Mutating a minibinder against an Actinomycetes nuclear transport factor 2 family protein

The target is a nuclear transport factor 2 family protein from Actinomycetes: MANENVIRSFYKARSDGDTKTLHALLAPDVRWHEPGNEDYSGTHQGRETVLKLLDDLKQATNGTFTLEPTAFLTTDEHVVAKIRWSASRGETHVRGNEIAIYRLTSAKIAEAWFHVDGYDPKALSEVFSLP

The starting binder: MSEKERRRVRYLDAIFEVLRELRRLYRRGPDPEIELNARILRKAAEKLMKQLPEETFREYRRRFERIFRQ

Modelled complex:
Amino acid sequence: MANENVIRSFYKARSDGDTKTLHALLAPDVRWHEPGNEDYSGTHQGRETVLKLLDDLKQATNGTFTLEPTAFLTTDEHVVAKIRWSASRGETHVRGNEIAIYRLTSAKIAEAWFHVDGYDPKALSEVFSLP
Amino acid sequence: MSEKERRRVRYLDAIFEVLRELRRLYRRGPDPEIELNARILRKAAEKLMKQLPEETFREYRRRFERIFRQ
């Protein structure tokens, strides 16, 4: 349950724009694996890089990128979250589902993977286009 | 069934649900990260199933194996 509370706090901090809490909950050497073939796709290494990525995604969507956790499952060192997400940019709107898997060490996120489904690929690329 | 046992089976049900979703996604697009995460959850499920009474273990083992058939 302690690890689940870390992930719940992480999503609340993302929703609130609470960068200080996000920083506290990420391991310094976190590995963050974004799926697909988008500008943001691939492995992001290090807490500062991940914080910049999260900020970039929020900025690209003009603050509309929202993630709603609908279920949590905790194993020994992993937390699985099921997420409904949505975002907009201009007149383009995209939504989808996500299975997020976090590995935690010492109550901090050490590694993360995301498996995304139920979205329009063209709309996703338009909404989350990074500079 | 005891409260502890009920918590274990609810947890297994949740793991199995996620494993079915990962398998569905894998069939649409094979991905080493899905394989990795499926292995993590299989391990967690196997550990929990070993803690179940024999009859419950046999039922959950059969369900588990069905997820991974072809």

Every structure and binding outcome here comes from a computational prediction, and none is measured in an assay.

Should L36P+N37K, written here as L36→P + N37→K, bind worse than the starting design, our first baseline? In the binder's second helix, L36 rests on the target's W113, while N37 touches target I101 and W113 and hydrogen-bonds to H115. Yes, it is predicted to bind far worse, with no reliable placement on the target. Proline may disrupt the helix, and lysine may fit poorly in asparagine's place, but the two effects cannot be separated.

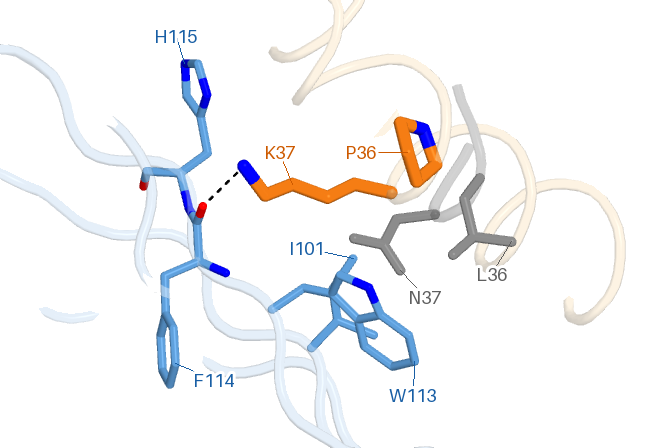
L36→P + N37→K near target I101, W113 and H115, with old side chains in gray, new ones in orange and target residues in blue. Only one of the repeated predictions is pictured each time, with dashes for its possible hydrogen bonds; a bond that most other predictions lack is treated as absent in the text.

Would the binder lose grip with L25→Y? L25, in its first helix, lies against the target's D117. Yes, the predicted grip loosens sharply, and no convincing complex emerges. The tyrosine ring may be too large for this spot.

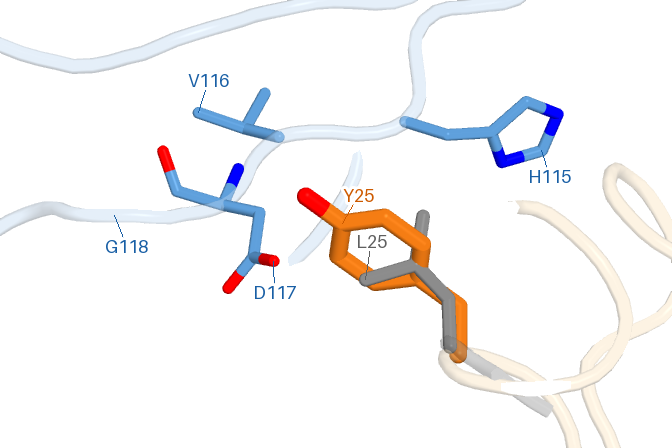
L25→Y, overlaid on the baseline's pose, near target H115, V116 and D117.

What does E33→N + T56→V do to affinity? Binder E33, in the second helix, touches target H33 and W113, while T56, in the third, makes no lasting contact. The pair raises predicted affinity greatly, and this candidate becomes the baseline. N33 gives up H33 but hydrogen-bonds to W113 while still lying against it, and V56 has no lasting contact either. A shorter, neutral amide may suit the tryptophan better than a carboxylate, though valine could also contribute through the binder's fold.

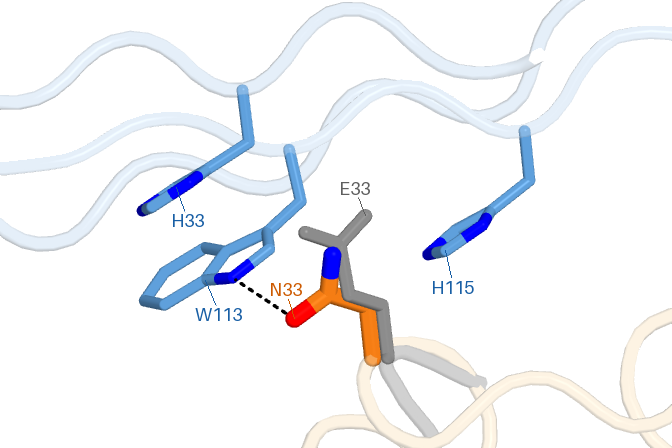
E33→N near target H33, W113 and H115.

Which way does affinity move with I34→M? I34, in the binder's second helix, sits against target H115. Predicted affinity moves steeply downward, and the binding arrangement becomes uncertain. Methionine is also hydrophobic, so the site may depend on isoleucine's compact, branched shape.

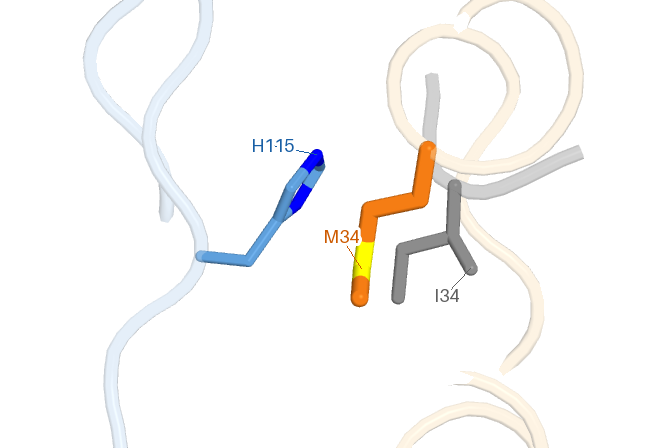
I34→M, overlaid on the baseline's pose, near target H115.

Does E21→I + L25→V bring stronger binding? In the binder's first helix, E21 forms a salt bridge with target K82 and touches I99, while L25 meets D117. No, predicted binding roughly matches the baseline, and neither mutation is kept. I21 loses the salt bridge but stays against I99, and V25 still reaches D117. Nonpolar contact may be enough at both positions, although a gain at one could mask a loss at the other.

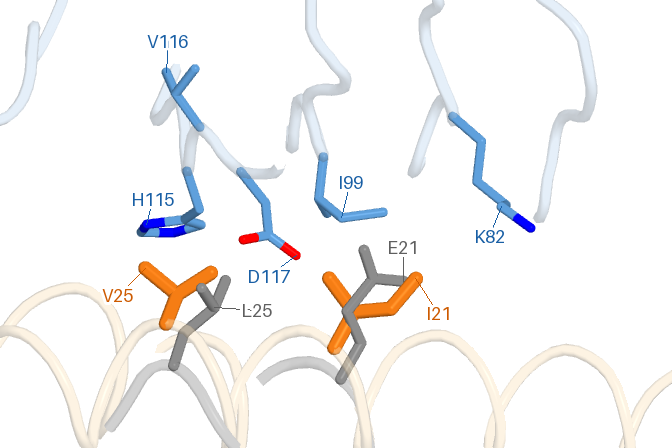
E21→I + L25→V near target K82, I99 and D117.

Should E21→A bind worse than the baseline? It replaces the same glutamate, which spans the target's K82 and I99. Yes, it is expected to bind worse. Alanine has no salt bridge and only grazes I99. Since the isoleucine candidate also lacks the charge yet holds level, the loss of bulk against I99 is the likelier cause.

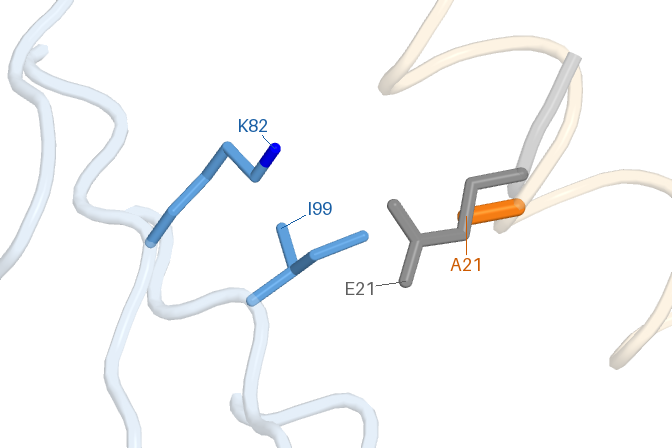
E21→A near target K82 and I99.

If E17→K + R28→Q were made, would the grip loosen? Both residues form salt bridges from the binder's first helix, E17 with target K82 and R28 with target D117. Yes, the predicted grip loosens severely, leaving no dependable model of the complex. K17 would put a positive charge beside a lysine, and Q28 would remove one from beside an aspartate. Either or both could be responsible.

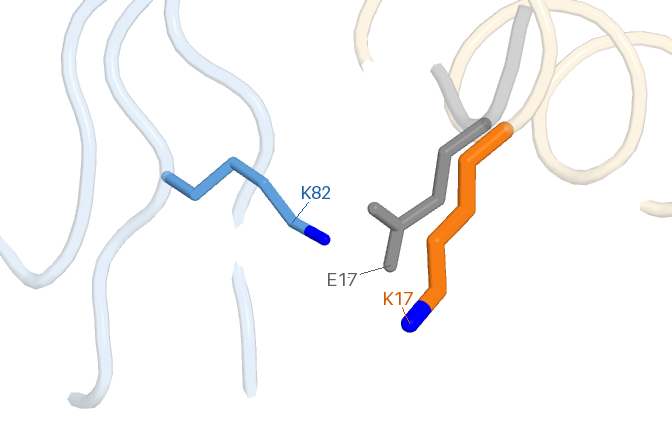
E17→K, overlaid on the baseline's pose, near target K82.

What does Y11→L do to affinity? Y11, early in the binder's first helix, lies on target L73 and T74 and hydrogen-bonds to the T74 backbone. It raises predicted affinity, and leucine joins the baseline. L11 keeps only the contact with L73, so the contacts alone do not explain the gain. Perhaps a smaller aliphatic side chain lets the helix settle more comfortably against this strand.

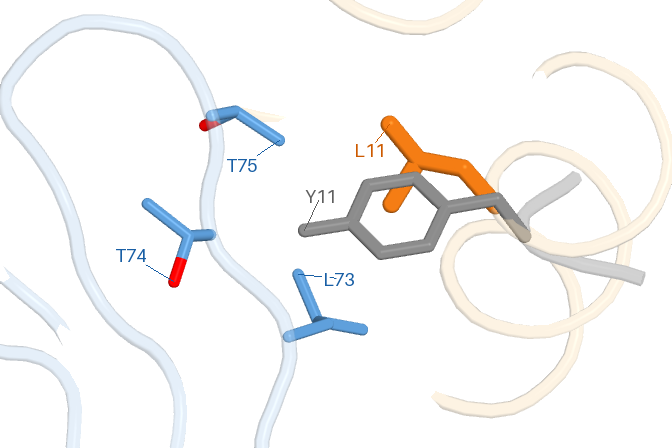
Y11→L near target L73, T74 and T75.

In which direction does I15→L move affinity? In the current baseline, I15 of the first helix touches target L73 and T75. Predicted affinity stays about where it is, and I15 remains. Leucine reaches the same residues, which suggests that the exact branching matters little here.

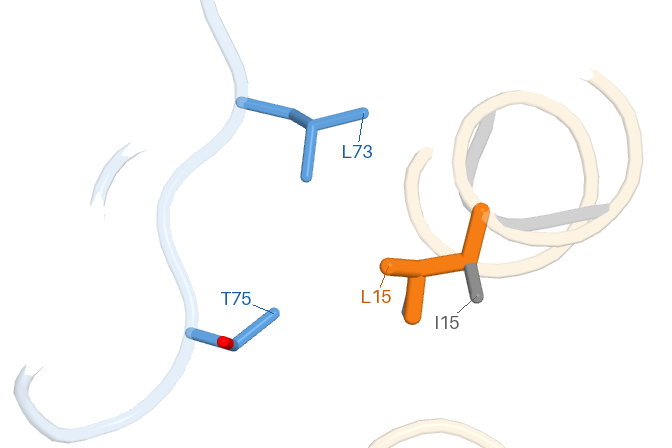
I15→L near target L73 and T75.

Does N37→S strengthen binding? Binder N37 nestles against target I101 and W113 and hydrogen-bonds to H115. No, modelled binding is about equal, so the baseline stands. Serine touches H115 and keeps that hydrogen bond, but leaves I101 and W113. Elsewhere, binder I40 gains contact with W113, while binder R24 loses its salt bridge to D117 and N33 its hydrogen bond to W113. A small polar residue seems sufficient, perhaps because the bond to H115 survives.

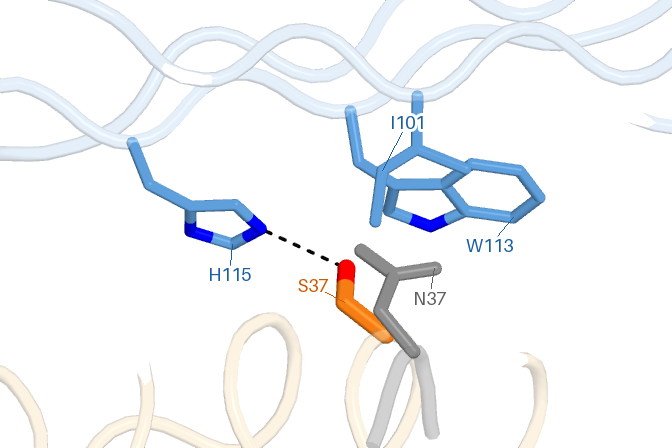
N37→S near target I101, W113 and H115.

Should we expect A44→D to bind worse? A44, in the binder's second helix, rests on target T75. No, it should bind about as well as the baseline, which keeps its alanine. Aspartate stays against T75 and adds a hydrogen bond to it, but binder I15 loses touch with L73 and N33 loses its hydrogen bond to W113. These changes may offset one another.

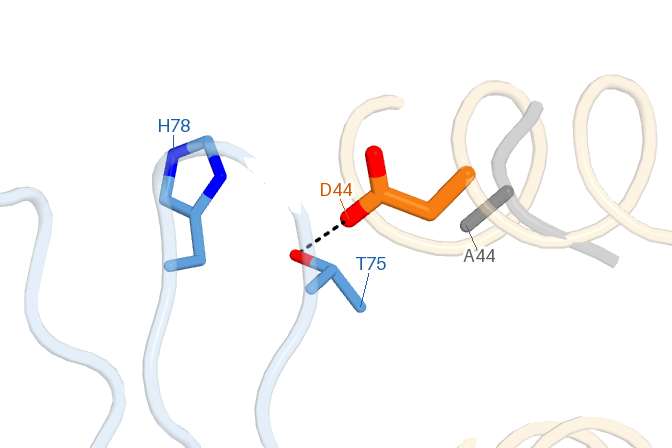
A44→D near target T75 and H78.

Would K47→P cost the binder some grip? K47, farther along the second helix, forms a salt bridge with D76 in a target loop. Yes, the predicted grip loosens. Proline makes no lasting contact with the target. It removes the charge pair and, lacking a backbone amide hydrogen, may also distort the helix, so the loss need not be electrostatic alone.

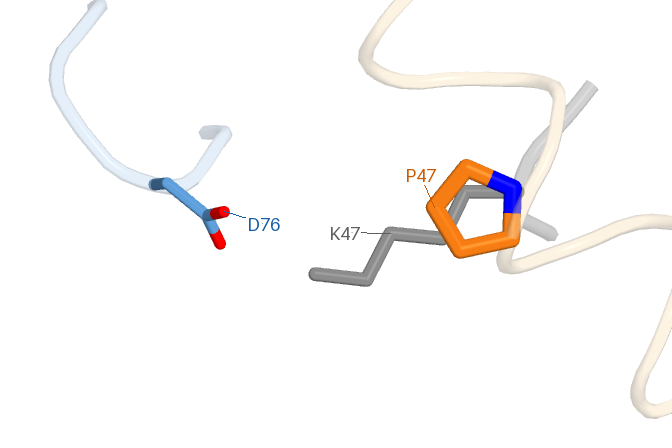
K47→P near target D76.

What does L25→N do to affinity? This is again the first-helix leucine that lies against target D117. It lowers predicted affinity drastically, and the binder finds no well-defined position. Asparagine is near leucine in size but polar. With tyrosine also scoring poorly and valine tolerated in a double mutant, the position appears to favor a modest aliphatic side chain, even beside a charged target residue.

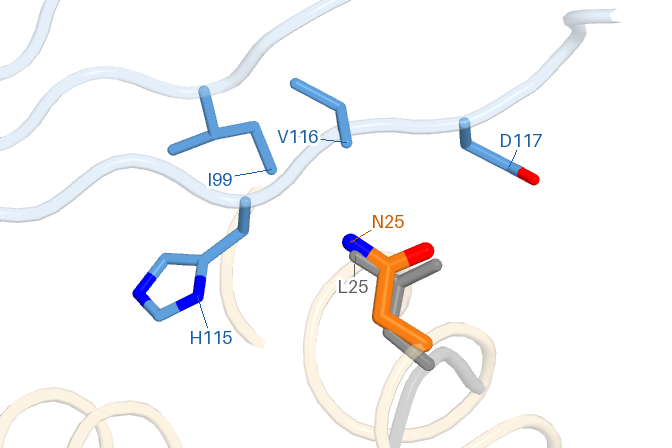
L25→N, overlaid on the baseline's pose, near target I99, H115 and D117.

Where does affinity go with L36→W? L36, in the binder's second helix, leans on target W113. In the prediction it stays essentially put, and leucine is retained. The new tryptophan also lies against W113, so there seems to be room for a large ring but no clear reward for it. This tolerance hints that any harm from the earlier proline at this position involves the backbone.

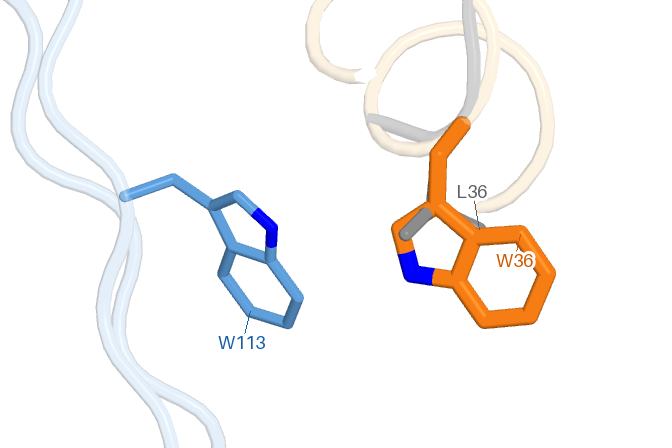
L36→W near target W113.

Does A14→G give stronger binding than the baseline? A14, in the first helix, only brushes target L73. Yes, stronger binding is predicted, and this becomes the baseline. G14 hardly meets L73 either, but binder L11 now also reaches T74, while I15 loses contact with L73. Glycine usually destabilizes a helix, yet removing the methyl group may allow a better fit here.

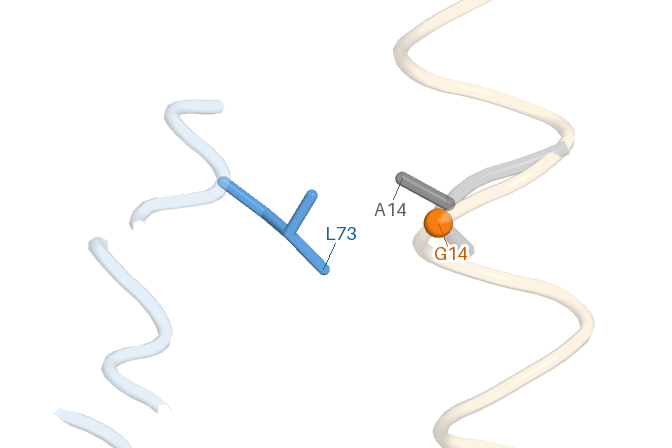
A14→G near target L73.

Should L11→Y bind worse than the baseline? With G14 in place, binder L11 touches target L73 and T74, and this mutation restores the starting residue. Yes, it is predicted to bind far worse, and leucine stays. Tyrosine keeps those contacts and adds hydrogen bonds to the backbone of T74 and T75, so the contacts do not account for the drop. Both comparisons at this position favor leucine, a reminder that extra hydrogen bonds need not improve a design.

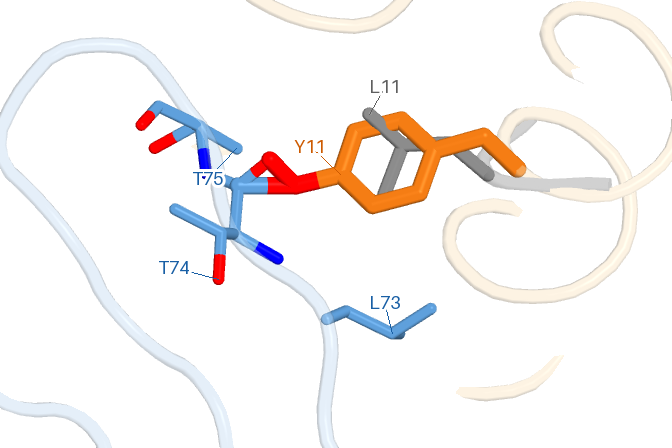
L11→Y near target L73, T74 and T75.

The best design overall carries Y11→L + A14→G + E33→N + T56→V. It is predicted to bind far better than the starting design, and its interface is modelled with confidence.

Its sequence: MSEKERRRVRLLDGIFEVLRELRRLYRRGPDPNIELNARILRKAAEKLMKQLPEEVFREYRRRFERIFRQ

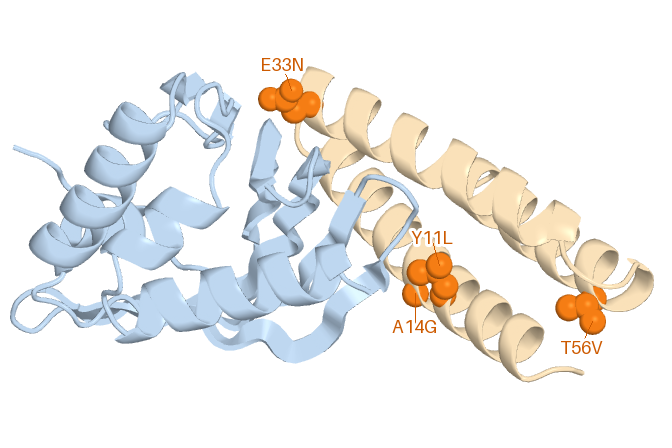
The whole final complex, with the target in pale blue, the binder in pale orange and side chains that differ from the start as orange spheres.

What does this target want from a binder? The predictions favor two helices laid across its strands, with mostly aliphatic side chains doing the packing. Near target L73 and T74, they prefer leucine to tyrosine at binder position 11 and glycine to alanine at 14, while 15 accepts isoleucine or leucine. Binder V18, L22, I40 and L41 cover target V80, I99, H115 and H78, though none of them is varied here. Position 21 seems to need enough bulk to reach target I99, and 25 a modest aliphatic side chain against D117.

Around target W113 and H115, the predictions favor isoleucine at binder position 34, leucine or tryptophan at 36, and a small hydrogen-bonding residue at 37. Asparagine at 33 is favored in combination with valine at 56. Position 44 accepts alanine or aspartate against target T75. Complementary charges appear worth keeping: binder E17 with target K82, R24 and R28 with D117, and K47 with D76, although their individual contributions are not isolated.

The predictions argue against tyrosine at 11, alanine at 21, tyrosine or asparagine at 25 and methionine at 34. They also disfavor the candidates that put proline in the second helix, and the one that changes the charges at 17 and 28 together.